# Questioning a nanobody interface with a serine kinase

The target is a serine kinase from Eubacteriales: MVEKTVLLGKISDVKEFVKTVSEYGCDVDLISGKYIVDAKSIMGIFSLDLSKPILMRADCAEGDPLLADIDKFIFTAD

The starting nanobody, numbered sequentially along its chain, is: QVQLVESGGGLVQAGGSLRLSCAASGFTLSSRDSYWYRQAPGKEREWVAAIIFLLGIIEYADSVKGRFTISRDNAKNTVYLQMNSLKPEDTAVYYCYVTSFVRYWGQGTQVTVSA

All structures and binding effects here come from computational prediction, not from laboratory measurement.

## CDR3 and the target's aspartates

Does Y97→W make the starting design, our first incumbent, a better or a worse binder?

Prediction: a far worse binder. The binder's Y97, in CDR3, hydrogen-bonds to target D38 and rests against target K40. With tryptophan, no reliable binding arrangement emerges. The larger ring lacks the hydroxyl and probably cannot serve both neighbours.

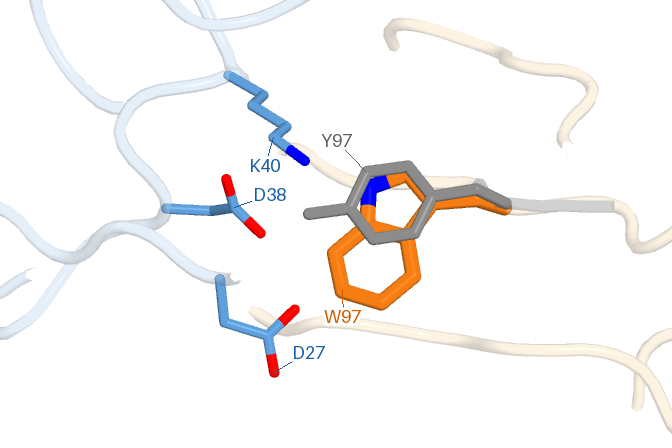
Y97→W beside target D27, D38 and K40, with the old side chain gray, the new one orange and target residues blue. In every panel, a dashed line is a polar contact in that particular model; the discussion ignores those that don't recur across predictions.

True or false: the R103→H variant and the incumbent bind about equally?

Prediction: false; the variant is expected to bind far worse. R103 in CDR3 forms salt bridges with target D27, D29 and D38 and hydrogen-bonds to the backbone of target V28. Histidine, shorter and mostly neutral, seems ill suited to this acidic cluster, and the variant's placement is uncertain.

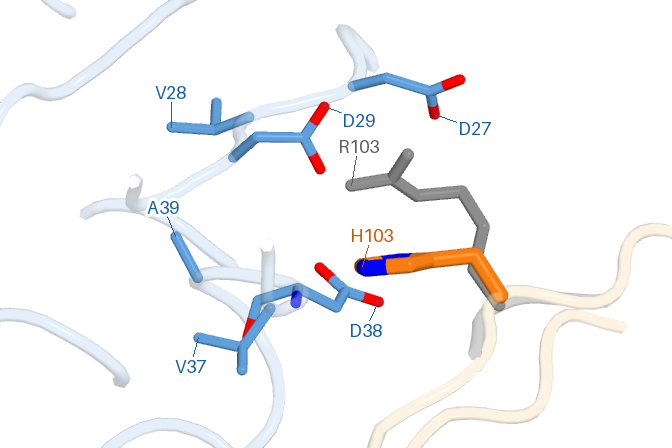
R103→H laid onto the incumbent's pose, near target D27, V28, D29 and D38.

## The loops around target K40 to M43

Should we consider S31→K a downgrade from the incumbent?

Prediction: yes, a downgrade. S31 in CDR1 only grazes target M43, yet with lysine the complex cannot be modelled confidently. A long, charged side chain may be unwelcome near methionine, but so faint a contact explains little.

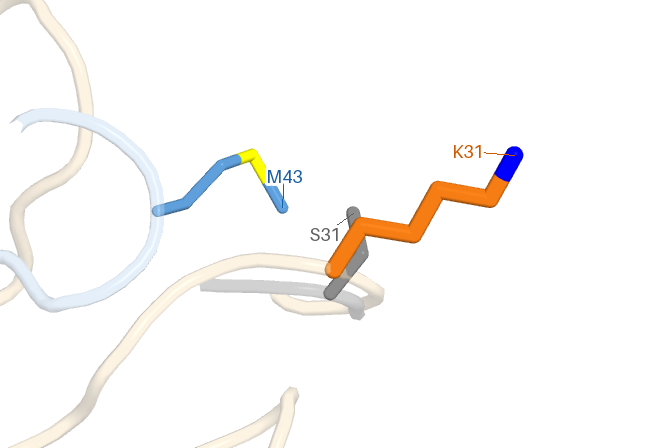
S31→K near target M43.

Is the binder better or worse with L54→W+Y97→E+S100→L?

Prediction: far worse, with no dependable pose. In the incumbent, L54 of CDR2 lies against target I42 and M43, Y97 bonds to target D38, and the S100 backbone bonds to target S41. Glutamate might repel D38, but the mutations' effects cannot be separated.

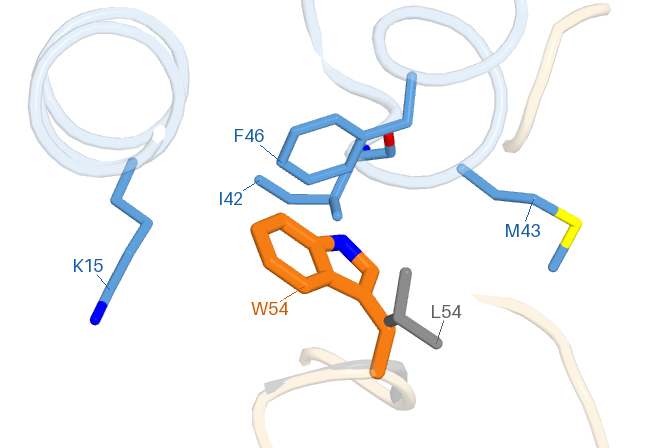
L54→W laid onto the incumbent's pose, near target K15, I42, M43 and F46.

Is it true that L54→I+Y97→Q+T99→R leaves binding about the same?

Prediction: false; computed binding is far worse, and the docking is unresolved. Besides altering L54 and Y97, this variant replaces CDR3's T99, which hydrogen-bonds to target D38 and nestles against target K40 and S41. Arginine may overfill that space, though any of the mutations could contribute.

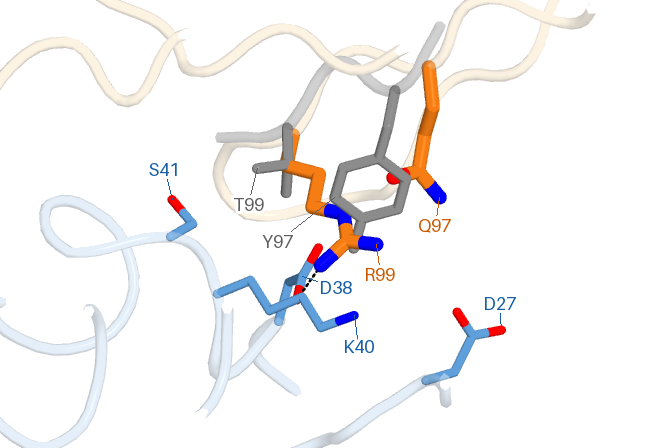
T99→R and Y97→Q near target D27, D38, K40 and S41.

Is Y35→Q a step down from the incumbent?

Prediction: yes, a large one. The binder's Y35, in CDR1, leans on target S22 and hydrogen-bonds to both S22 and the target's K40 backbone. Glutamine can form hydrogen bonds too, but yields no convincing complex, suggesting that the ring's shape or reach matters.

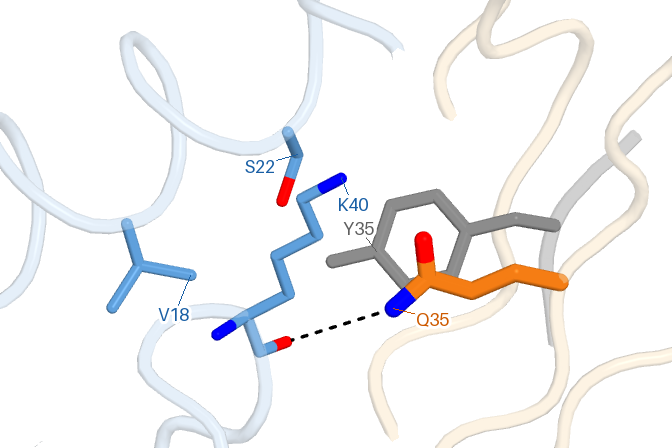
Y35→Q near target V18, S22 and K40.

Does L55→Y give a better or a worse binder?

Prediction: neither; it stays comparable. L55 in CDR2 touches target K15 and I42, whereas tyrosine finds no lasting partner. Those leucine contacts appear dispensable, and the incumbent stays.

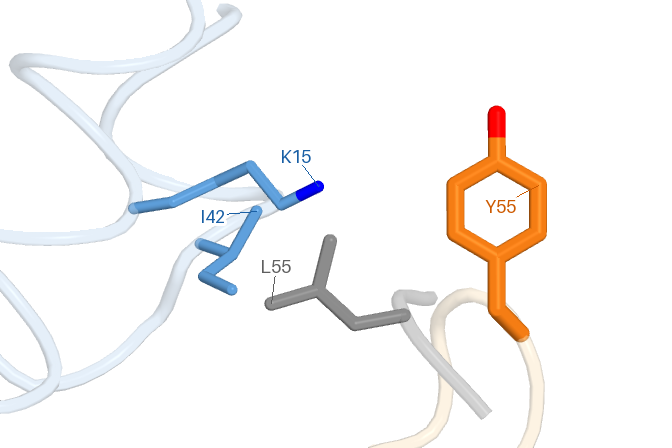
L55→Y near target K15 and I42.

True or false: S31→G binds about as well as the incumbent?

Prediction: true, about equally. Glycine brushes target M43 just as serine does, so the CDR1 hydroxyl apparently adds little. The incumbent is unchanged.

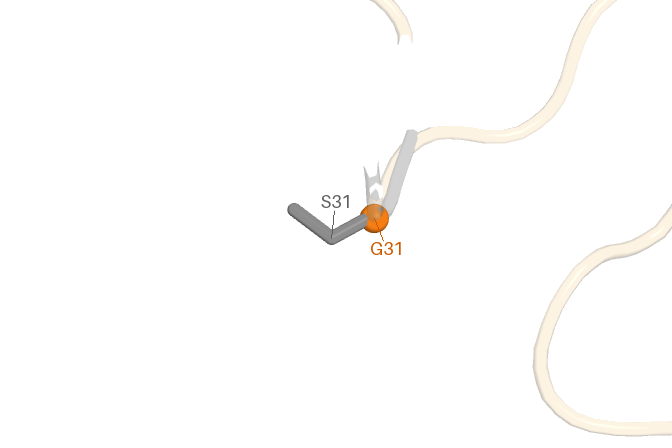
S31→G, with no target residue close enough to draw.

## CDR3 beside target D38 and S41

Would you call R103→N a downgrade?

Prediction: yes, a severe one. Asparagine is polar but has neither the charge nor the length that arginine brings to target D27, D29 and D38. That probably explains why the nanobody finds no clear placement.

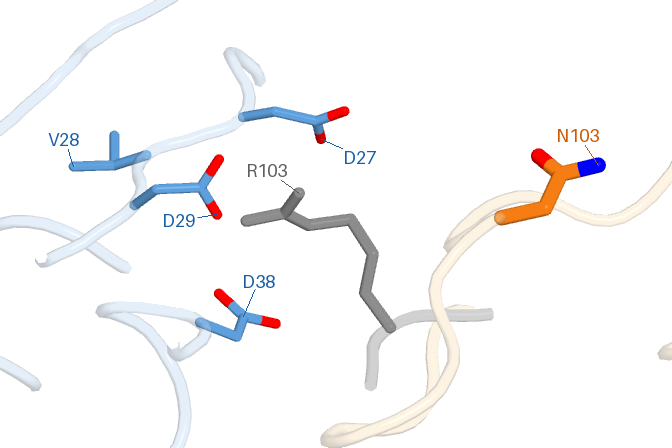
R103→N laid onto the incumbent's pose, near target D27, V28, D29 and D38.

Does S100→I strengthen or weaken binding?

Prediction: it greatly weakens modelled binding and leaves the pose in doubt. The binder's S100 bonds to target S41 through its backbone, which isoleucine also has. Branching close to the main chain may strain the loop, but the contacts do not settle this.

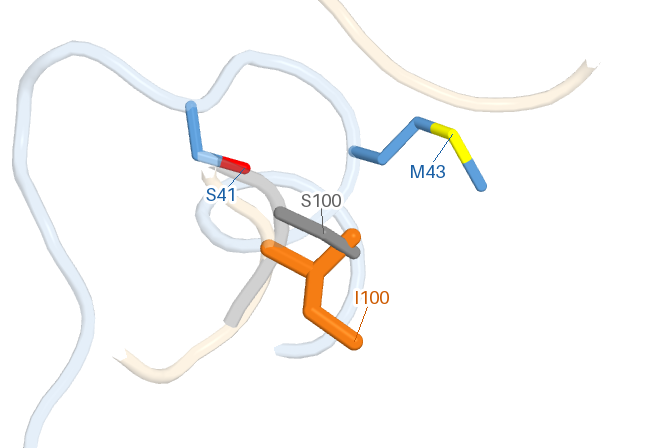
S100→I near target S41 and M43.

## CDR2 and the target's helices

The I52→F variant and the incumbent bind about equally: true or false?

Prediction: false; the variant is expected to bind better. I52 in CDR2 scarcely reaches target I42, while phenylalanine settles against both V18 and I42, plausibly filling a hydrophobic gap. Binder L54 also gains contact with target F46, although framework W105 loses its hydrogen bond to target D27. This variant becomes the incumbent.

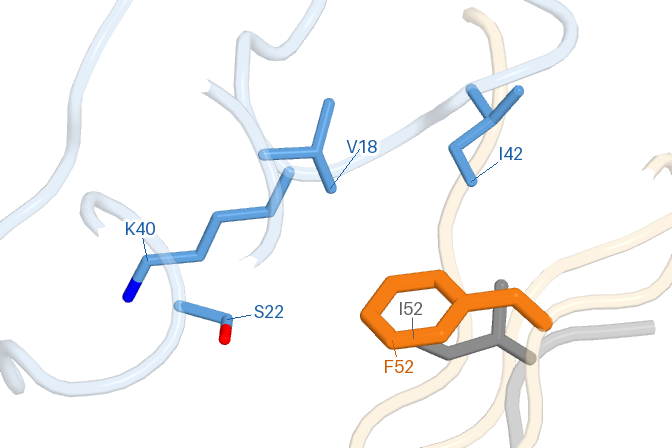
I52→F near target V18, S22, K40 and I42.

Should S31→G+I57→T+S100→L count as a downgrade?

Prediction: no, an upgrade. In the incumbent, S100 now only skims target D38 and S41; leucine makes a backbone hydrogen bond to S41 and lies against target M43. Binder position 31 still grazes M43, and position 57 in CDR2 gives up its contact with target K15. In the framework, R45 gains contact with target G25 and W105 recovers its bond to target D27.

Leucine branches farther from the backbone than isoleucine and may fit more easily, but the surrounding sequence also differs, so no single mutation earns the credit. All three carry forward.

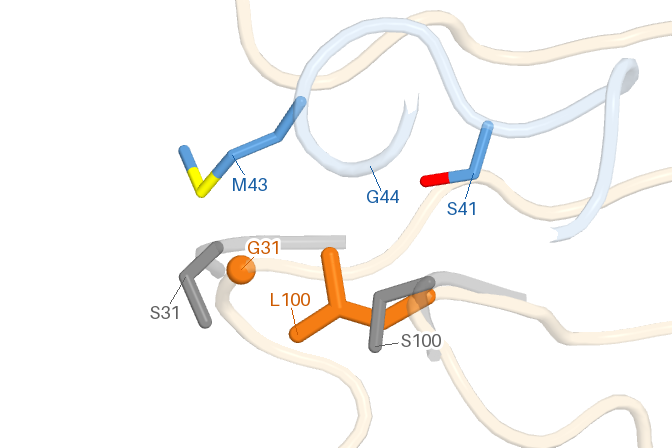
S100→L and S31→G with target S41, M43 and G44.

## Arginines in CDR3 and CDR1

Does R103→L turn this incumbent into a better or a worse binder?

Prediction: a far worse binder, without a trustworthy pose. Leucine cannot reproduce arginine's salt bridges or its bond to the target's V28 backbone, and would presumably leave the acidic cluster facing a nonpolar group.

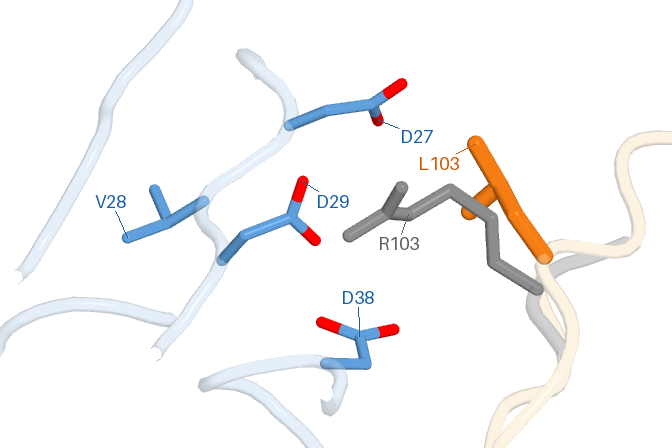
R103→L laid onto the incumbent's pose, near target D27, V28, D29 and D38.

True or false: R32→A leaves binding roughly unchanged?

Prediction: false; computed binding is far better. Neither residue at this CDR1 position holds a consistent contact with the target. Elsewhere, CDR3's F101 gains backbone hydrogen bonds to target S41 and the target's D38 backbone, plus contact with M43. Meanwhile binder F53, L54 and T99 lose packing against target M43, F46 and D38, respectively.

The effect seems indirect: removing a bulky, charged neighbour may let CDR3 seat differently. R32→A joins the incumbent.

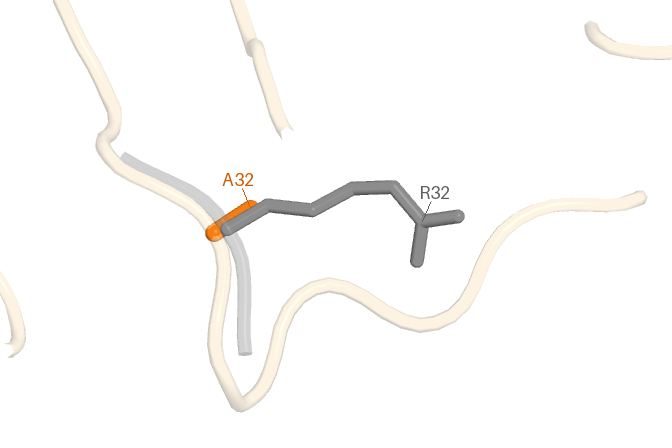
R32→A, with no target residue close enough to draw.

## Aromatic and charged contacts across the interface

Is Y35→D+L100→Y+F101→L a step down?

Prediction: yes, a long way down, and no pose is credible. In the incumbent, Y35 engages target S22 and K40, L100 meets target M43, and F101 spreads over target M43, G44 and S47. Losing the rings at 35 and 101 while enlarging 100 probably spoils the fit, though the blame cannot be divided.

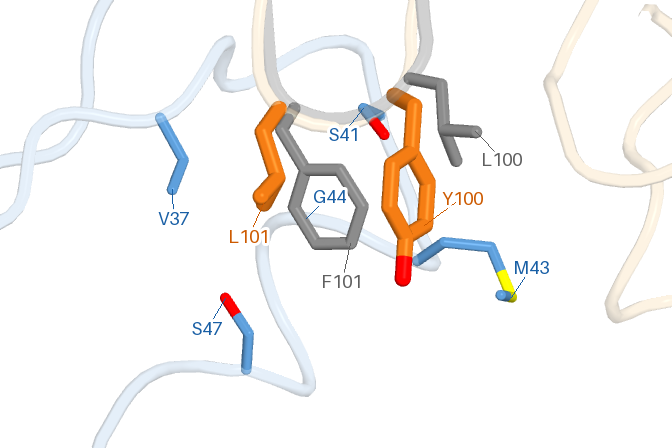
F101→L and L100→Y near target V37, S41, M43, G44 and S47.

Does E59→K+Y97→P+R103→F make a better or a worse binder?

Prediction: a far worse binder, in a different pose. The incumbent's E59, in CDR2, forms a salt bridge with target K19; lysine pairs instead with target D27 and D29. Binder P97 loses touch with the target, and F103 moves to the target's own Y35 and S47. The new contacts apparently fail to compensate for the old arrangement.

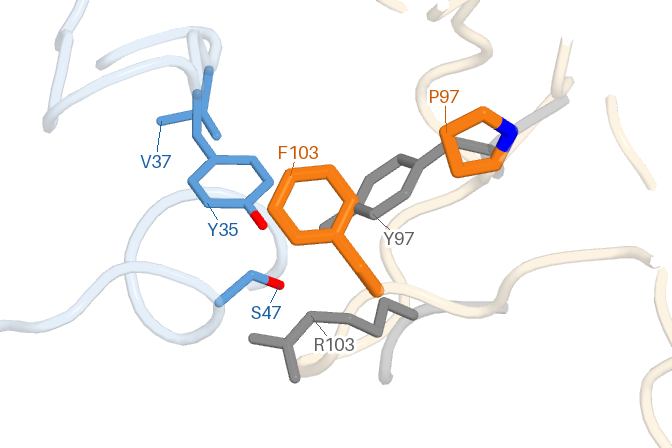
R103→F and Y97→P near target Y35, V37 and S47, with the incumbent laid onto the new pose.

Is it true that the Y35→F variant and the incumbent bind about equally?

Prediction: true, about equally. Phenylalanine keeps the packing against target S22 and K40 without tyrosine's hydrogen bonds, while binder F52 loses contact with target I42. Together with the glutamine result, this suggests that the ring matters more than the hydroxyl. The incumbent keeps tyrosine.

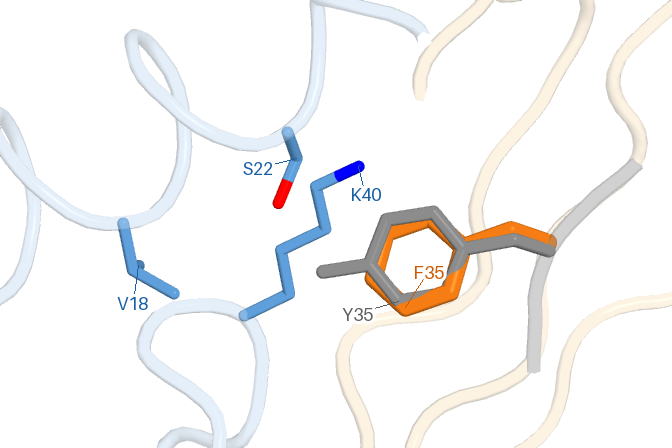
Y35→F near target V18, S22 and K40.

Should we regard Y97→F+T99→L+F101→E as a downgrade?

Prediction: yes, a steep one, with no well-defined complex. These CDR3 mutations remove the hydroxyls that bond to target D38 and put a negative charge where a ring covers target M43, G44 and S47. Each could hurt, but none is tested alone.

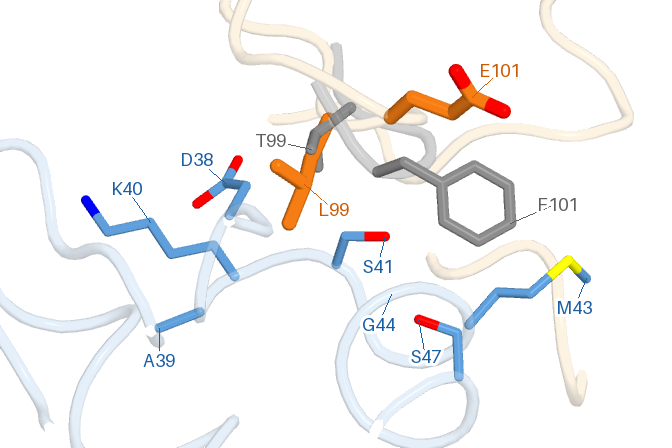
F101→E and T99→L laid onto the incumbent's pose, near target D38, S41, M43, G44 and S47.

Is the binder better or worse with R103→K?

Prediction: far worse. Lysine keeps the salt bridges to target D27 and D29 and still touches D38, but loses the D38 salt bridge and the bond to the V28 backbone. Binder F101 loses its backbone hydrogen bonds and its contact with target S47, although binder T99 and L100 gain contacts. Charge alone seems insufficient: arginine's broad, flat guanidinium group can probably span partners that lysine's amine cannot.

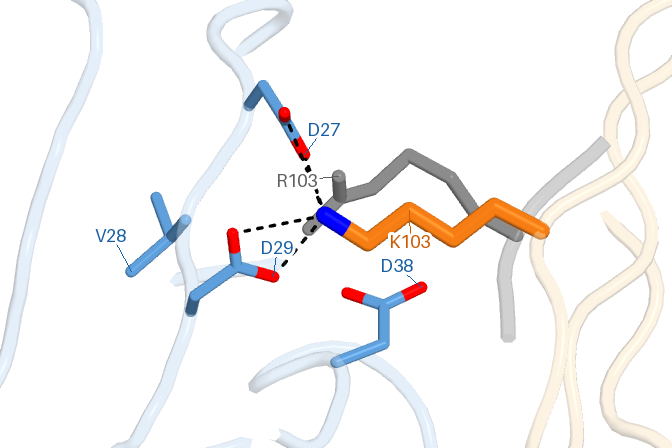
R103→K near target D27, V28, D29 and D38.

## The whole interface

The best design overall carries S31→G+R32→A+I52→F+I57→T+S100→L. Its interface is modelled confidently, and it is predicted to bind far better than the start.

Its sequence is: QVQLVESGGGLVQAGGSLRLSCAASGFTLSGADSYWYRQAPGKEREWVAAIFFLLGTIEYADSVKGRFTISRDNAKNTVYLQMNSLKPEDTAVYYCYVTLFVRYWGQGTQVTVSA

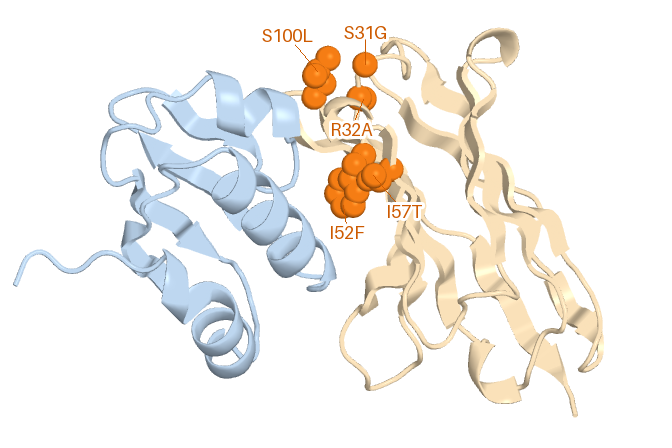
The final complex, with the target pale blue, the binder pale orange and side chains that differ from the start as orange spheres.

What, then, does this target want? The predictions favor arginine at binder position 103, facing target D27, D29 and D38; histidine, asparagine, leucine and even lysine all fall far short. They favor tyrosine over tryptophan at 97, and an aromatic ring at 35, with or without its hydroxyl. T99 and F101 look worth keeping, though they are changed only in combinations.

Against the target's helices, the predictions favor phenylalanine at binder position 52, reaching target V18 and I42, and, less certainly, leucine at 100 beside target M43. Alanine is strongly preferred to arginine at 32 despite making no lasting contact, while 55 tolerates tyrosine. They advise against lysine at 31 and isoleucine at 100, at least in the starting design, and most consistently against disturbing the CDR3 side chains that meet the target's aspartates.